Engineer: What is the target, and where is the site?

Analyst: It is a Cupin 2 conserved barrel domain protein from Thermovirga, possibly just one domain of it. The site spans strands and neighbouring loops.

Engineer: The target sequence is MKKGNFYLMPEGEKGQEIIEKLLENQAMWIERITSFGSKTPEGVWYDQDTDEWVLLVKGRAQLEFEDGFLLDLNEGDWVFIPAGERHRVTYTSFDPSCLWLAIHMKKPGERP

The starting binder, a nanobody, is EVQLVESGGGLVQAGGSLRLSCVASGIDFSLRISAWYRQPPGNERDWVATIQKKKINYADSVKGRFTVSRDNAKNTLYLQMNSLEPEDTATYYCWDHRVHIWGQGTLVTVSS

Here is the predicted structure of the unmutated complex.
Amino acid sequence: MKKGNFYLMPEGEKGQEIIEKLLENQAMWIERITSFGSKTPEGVWYDQDTDEWVLLVKGRAQLEFEDGFLLDLNEGDWVFIPAGERHRVTYTSFDPSCLWLAIHMKKPGERP
Amino acid sequence: EVQLVESGGGLVQAGGSLRLSCVASGIDFSLRISAWYRQPPGNERDWVATIQKKKINYADSVKGRFTVSRDNAKNTLYLQMNSLEPEDTATYYCWDHRVHIWGQGTLVTVSS
């Protein structure tokens, strides 16, 4: 049995992001992400091999997709990002810092 | 303690070449995303290149002259710089998805 408290967030400095893998098996892994006003640096786009479901538990954020679509996220919002869909984080709030729950789903035949 | 340590900088004549290295200590490099940045004297830090698995993207100003590679067995990110120009003079920094801090960098000076 494993137990934790999602709201017991790590400390970080302004501009940082802390990514913690909470659970992993052959089908998926779960991350807690704490963003302290960070954003994806210029030139970087996430292009992942996994489907991702992500929930913004605290704070405010904005995602950008490759076609120029901007998605504003408020506390409680979630988004499903299919594998290969390029995206970046253009904004995360600092006061309060952002708390994210991300679930990455592995395709059949993909191993950790 | 997690650190990124850049090395390989120095003084070189225009038209010359240098190979920069970035070694991560304390943790292994992420297989997700790593990048090179540079900070010209008196200016802000500029994006140079990004490597995400096999996808590599370069800033227009360095395309065709610079090459990024990564050796996961040696936990090292490389930047091969060819046909150097005085405008390439800068302190060069590496960045990695798991390591959200900047190191001291390595100074490259290109003389006429």

Analyst: Numbering runs sequentially along each chain, not by an antibody scheme. All structures and binding outcomes here are computed, and none has been measured.

Engineer: The starting binder has no reliable pose, so its CDR2 Thr50 has no known contacts. Would T50R hurt binding?

Analyst: Yes, it's predicted to hurt. The pose stays uncertain, so contacts can't say why.

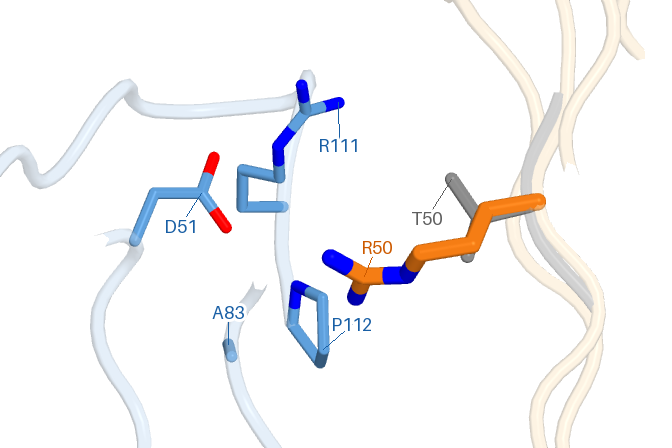
T50R near target Asp51 and Arg111, with the old side chain gray, the new one orange and target residues blue. Only one of the repeated predictions is pictured each time, with dashes for its possible hydrogen bonds; the text counts only contacts that most of the models share.

Engineer: I33Y/T50N/Q52G alters CDR1 and CDR2, again without known contacts. Does it help or hurt?

Analyst: It's expected to hurt. No pose emerges, and no single substitution can be blamed.

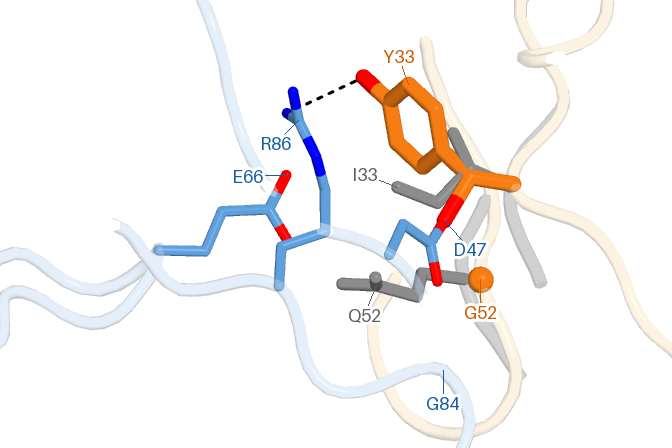
I33Y/Q52G with target Asp47, Glu66 and Arg86.

Engineer: I33L/H100F changes equally unplaced residues in CDR1 and CDR3. Is it worse than the start?

Analyst: No, it's predicted to bind better and becomes the running best. Leu33 now rests against target Val44 and Tyr46, and Phe100 against target Gln16, Glu17 and Ser38. Two hydrophobic anchors may settle the pose, though their shares are unclear.

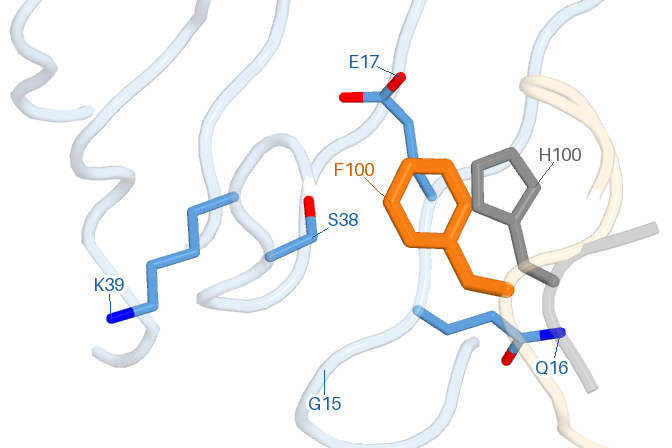
H100F with target Gln16, Glu17 and Ser38.

Engineer: L33R/R98Y replaces that leucine and CDR3 Arg98, which grazes target Glu17 and Ile19. Is it worth pursuing?

Analyst: No, modelled binding is far worse, with no dependable pose. Putting a charge on a hydrophobic patch may be costly, but Tyr98 could also contribute.

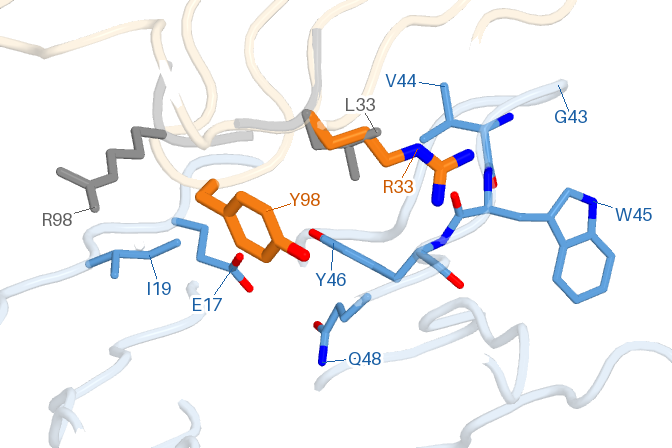
L33R/R98Y with target Glu17, Ile19, Val44 and Tyr46.

Engineer: CDR1 Arg32 forms a salt bridge with target Glu31 and contacts Pro112, while binder Thr50 brushes target Gly43 and Val44. Is R32Y/T50D bad news?

Analyst: No, the prediction is good news, and both carry forward. Tyr32 has no steady partner and Asp50 touches as lightly as before. But binder framework residues engage target Pro41: Tyr37 hydrogen-bonds to its backbone and Trp102 leans on it. The binder may be seated better.

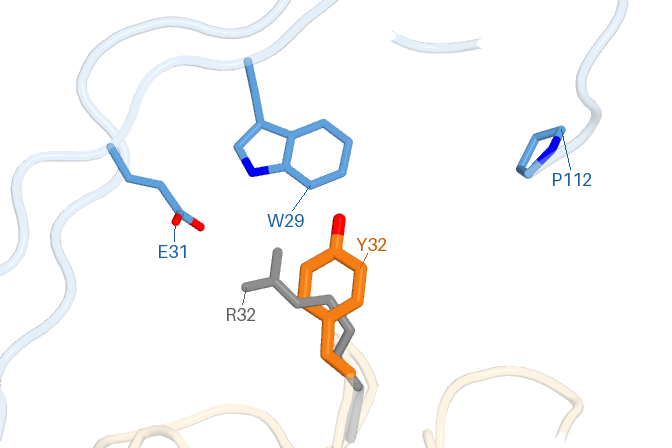
R32Y with target Trp29, Glu31 and Pro112.

Engineer: Binder Leu33 covers target Val44 and Tyr46, and CDR3 Trp95 covers target Pro41. Does L33V/W95D improve recognition?

Analyst: No, predicted recognition worsens sharply and the pose becomes unreliable. Both substitutions remove nonpolar surface, which probably matters against these residues.

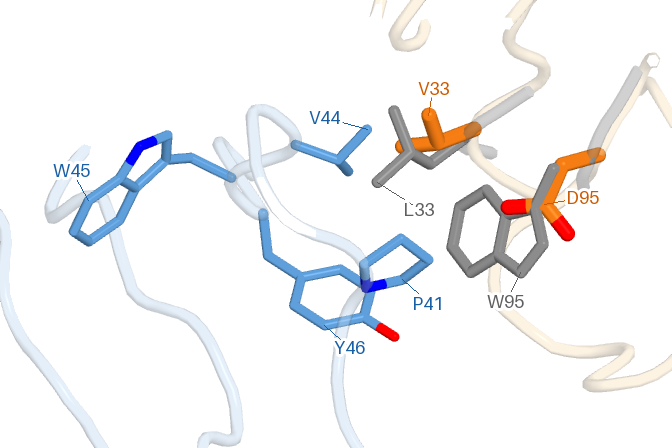
L33V/W95D with target Pro41, Val44 and Tyr46.

Engineer: Would L33I alone, on that same Val44 and Tyr46 patch, hurt?

Analyst: Yes, it should hurt. Ile33 keeps both partners and binder Tyr32 gains a hydrogen bond to target Glu31, while binder Ile101 leaves target Gln16. Branching nearer the backbone may fit less well than leucine's shape.

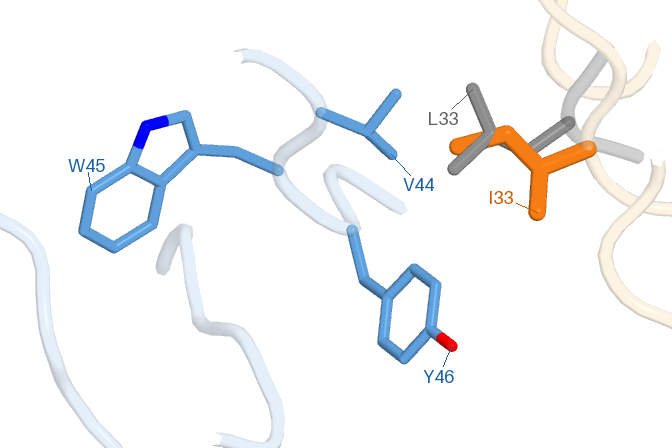
L33I with target Val44, Trp45 and Tyr46.

Engineer: CDR2 Lys53 has a salt bridge to target Asp49. Does K53N help or hurt?

Analyst: It's predicted to help, and joins the running best. Asn53 hydrogen-bonds to Asp49, although binder Ile101 loses target Gln16. A short, neutral donor may suit this spot better than a long, flexible cation.

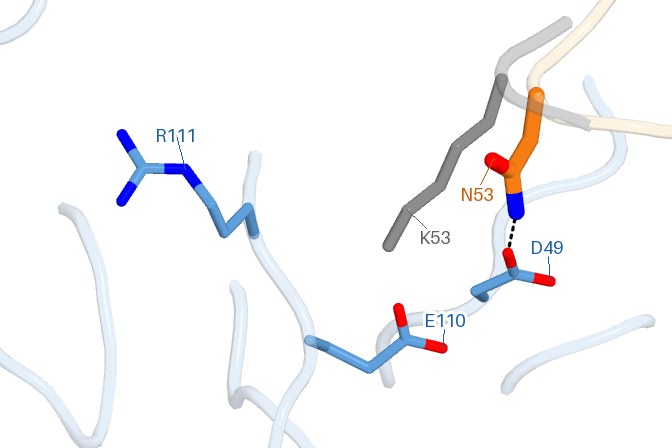
K53N with target Asp49, Glu110 and Arg111.

Engineer: CDR2 Asn57 just reaches target Arg86. Is N57K worse than the running best?

Analyst: No, they're comparable in the prediction, so Asn57 stays. Lys57 brings like charges together, but perhaps water screens them at this edge.

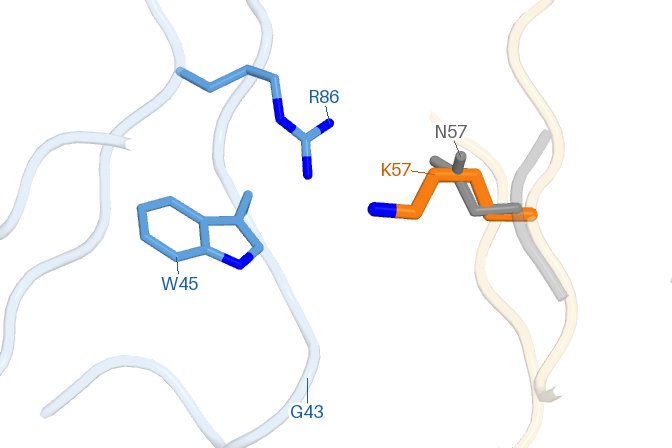
N57K with target Gly43, Trp45 and Arg86.

Engineer: Binder Gln52 hydrogen-bonds to the backbone of target Trp45 and Asp47 and lies against Tyr46 and Asp47. CDR3 His97 also meets Tyr46, and Phe100 meets target Gln16, Glu17 and Ser38. Is Q52I/H97G/F100D worth pursuing?

Analyst: No, it's expected to bind far worse, without a trustworthy pose. Isoleucine's side chain can't hydrogen-bond, glycine offers little packing, and aspartate could repel Glu17. Any of these might be responsible.

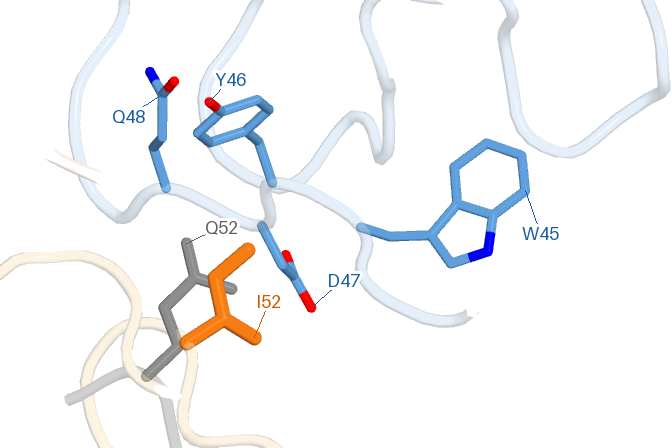
Q52I with target Trp45, Tyr46, Asp47 and Gln48.

Engineer: Binder Asp50 only skims target Gly43 and Val44. Is D50E bad news?

Analyst: Yes, very bad news for predicted binding, and the pose is no longer clear. The charge is unchanged, so perhaps there is no room for the extra methylene.

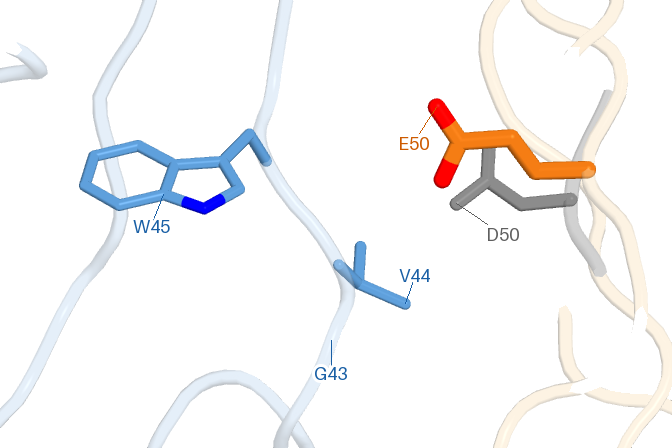
D50E with target Gly43, Val44 and Trp45.

Engineer: Q52Y/K55H replaces the backbone-bonding Gln52 and CDR2 Lys55, which lies against target Asp47 in a salt bridge. Does recognition improve?

Analyst: No, computed recognition is much worse, with no settled pose. Tyrosine may be too bulky to match the glutamine's bonds, and mostly neutral histidine is a poor stand-in for lysine.

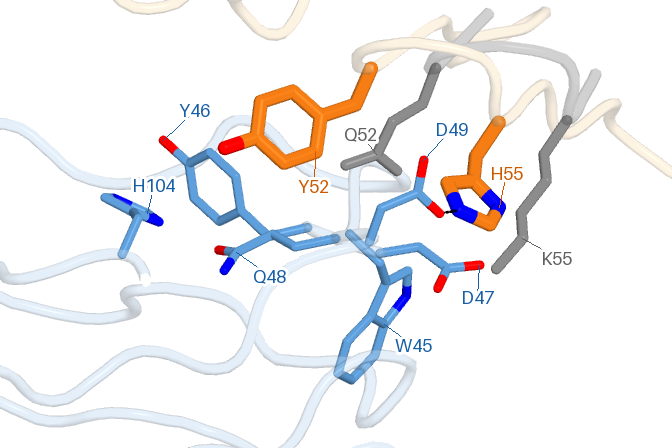
Q52Y/K55H with target Trp45, Tyr46, Asp47 and Asp49.

Engineer: CDR2 Ile56 has no steady contact. In CDR3, His97 rests on target Tyr46 and Val99 grazes target Glu17. Would I56T/H97Q/V99A hurt?

Analyst: No, it should help, actually, and all three are kept. Their own contacts are unchanged. Binder Tyr32 gains hydrogen bonds to target Trp29 and Glu31, while binder Leu33 loses Tyr46 and Trp95 loses Val44. A small shift in seating may explain it.

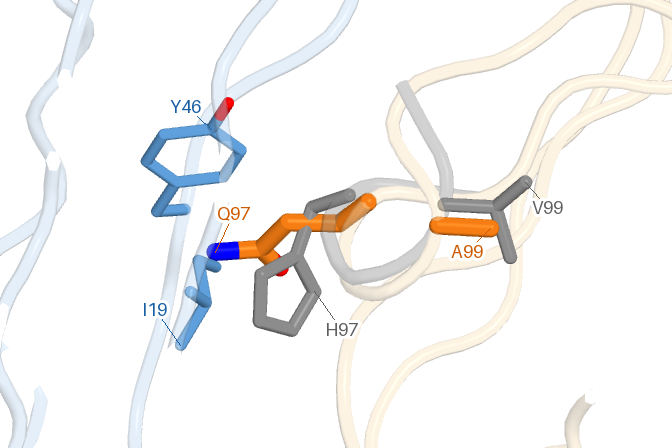
H97Q/V99A with target Ile19 and Tyr46.

Engineer: Binder Asn53 touches and hydrogen-bonds to target Asp49, and Arg98 brushes target Ile19. Does N53G/R98P help or hurt?

Analyst: It hurts in the prediction. Gly53 lets go of Asp49, while Pro98 still brushes Ile19. Binder Leu31 gains target Trp29, but Tyr32 loses its bond to Trp29 and Gln52 its bond to Trp45. Lost hydrogen bonds or altered loop shapes could be the cause.

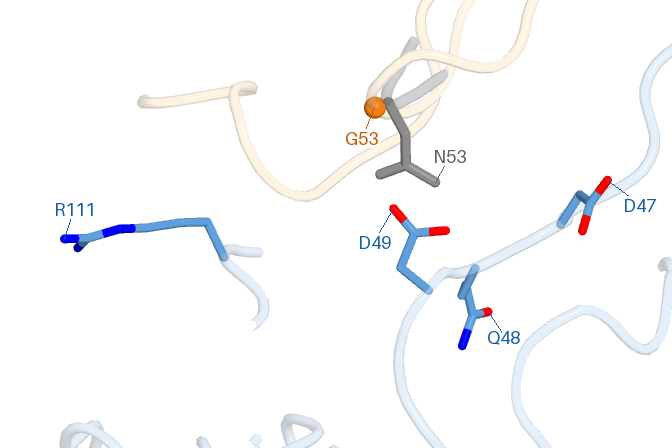
N53G with target Asp47, Gln48 and Asp49.

Engineer: Binder Asn57 still sits at the fringe of target Arg86. Is N57D worse than the running best?

Analyst: No, predicted binding is comparable, and it isn't kept. Asp57 makes a salt bridge with Arg86, while binder Lys55 stops packing against target Asp47. Neither charge changes much here, which suggests a peripheral position.

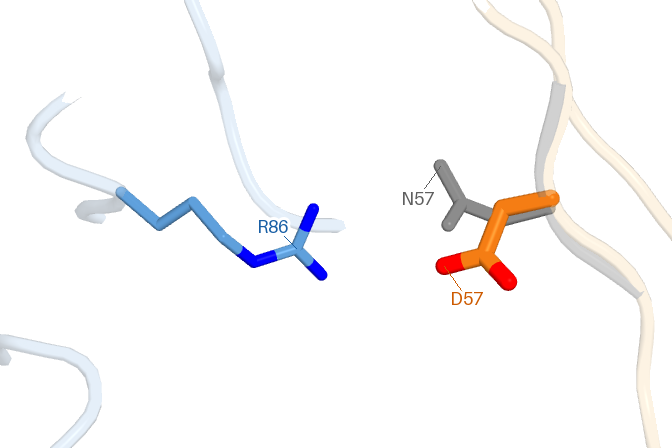
N57D with target Arg86.

Engineer: Binder Gln52 holds the target backbone at Trp45 and Asp47, Asn53 holds Asp49, and Lys55 pairs with Asp47. Is Q52K/N53R/K55H worth pursuing?

Analyst: No, it's modelled to bind far worse. Lys52 bonds to target Gln48 instead, Arg53 forms a salt bridge with Asp49, and His55 only grazes Asp49. These contacts apparently can't replace the backbone bonds and the Asp47 pairing.

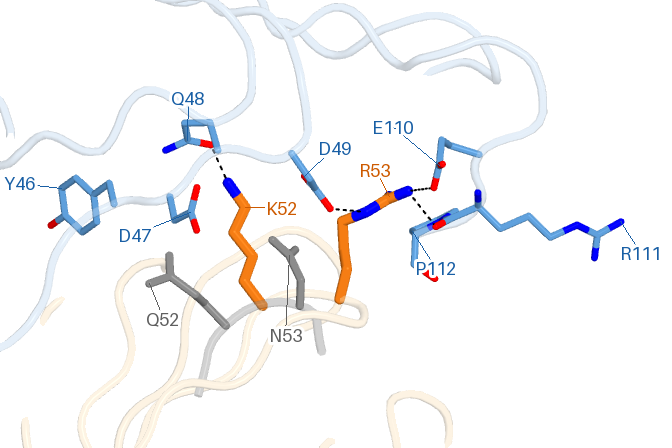
Q52K/N53R with target Tyr46, Asp47, Gln48 and Asp49.

Engineer: CDR1 Ser30 has no lasting target contact. Is S30E bad news?

Analyst: No, it's predicted to be good news, and it is kept. Glu30 forms a salt bridge with target Lys21, the likely source of the gain. Binder Leu31 picks up Trp29 and Leu33 regains Tyr46, while Gln52 trades its Trp45 bond and Tyr46 contact for packing against Gln48.

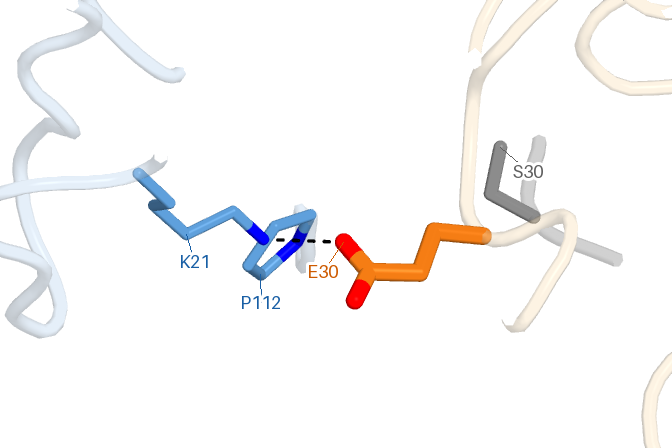
S30E with target Lys21 and Pro112.

Engineer: Which candidate is best overall?

Analyst: That one, with a confident interface and far better predicted binding than the start. It carries S30E/R32Y/I33L/T50D/K53N/I56T/H97Q/V99A/H100F, giving EVQLVESGGGLVQAGGSLRLSCVASGIDFELYLSAWYRQPPGNERDWVADIQNKKTNYADSVKGRFTVSRDNAKNTLYLQMNSLEPEDTATYYCWDQRAFIWGQGTLVTVSS

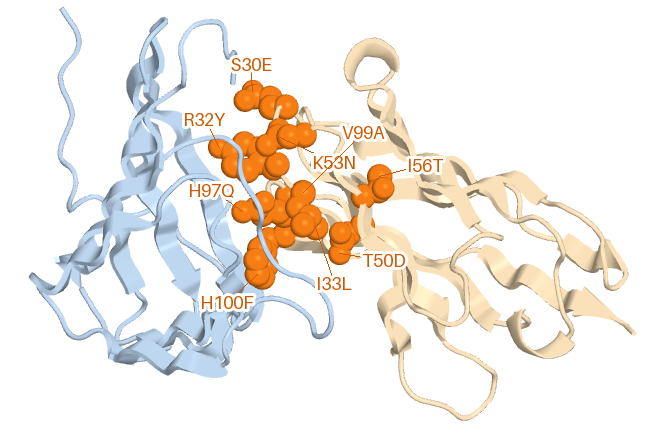
The whole final complex, with the target pale blue, the binder pale orange and side chains that differ from the start as orange spheres.

Engineer: What does this target want from a binder?

Analyst: The predictions favor nonpolar cover for the target loop from Pro41 to Tyr46: binder Leu33 on Val44 and Tyr46, Trp95 and Trp102 on Pro41, and Trp47 on Gly43. Binder Tyr37 bonds to that loop's backbone and Gln97 rests on Tyr46. Elsewhere, binder Phe100 covers target Gln16, Glu17 and Ser38, and Leu31 covers target Trp29, Arg111 and Pro112.

They also favor well-placed polar partners: binder Glu30 for target Lys21, Tyr32 for Glu31, Gln52 for the Asp47 backbone, Lys55 for Asp47 and Asp49, and a compact Asn53 beside Asp49. Several of these were never varied alone, so their individual worth is uncertain.

They argue against isoleucine at binder position 33, glutamate at 50, and combinations that remove Gln52 or the large anchors. A salt bridge alone is no guarantee: asparagine outdoes lysine at 53, and charge at 57 makes little predicted difference.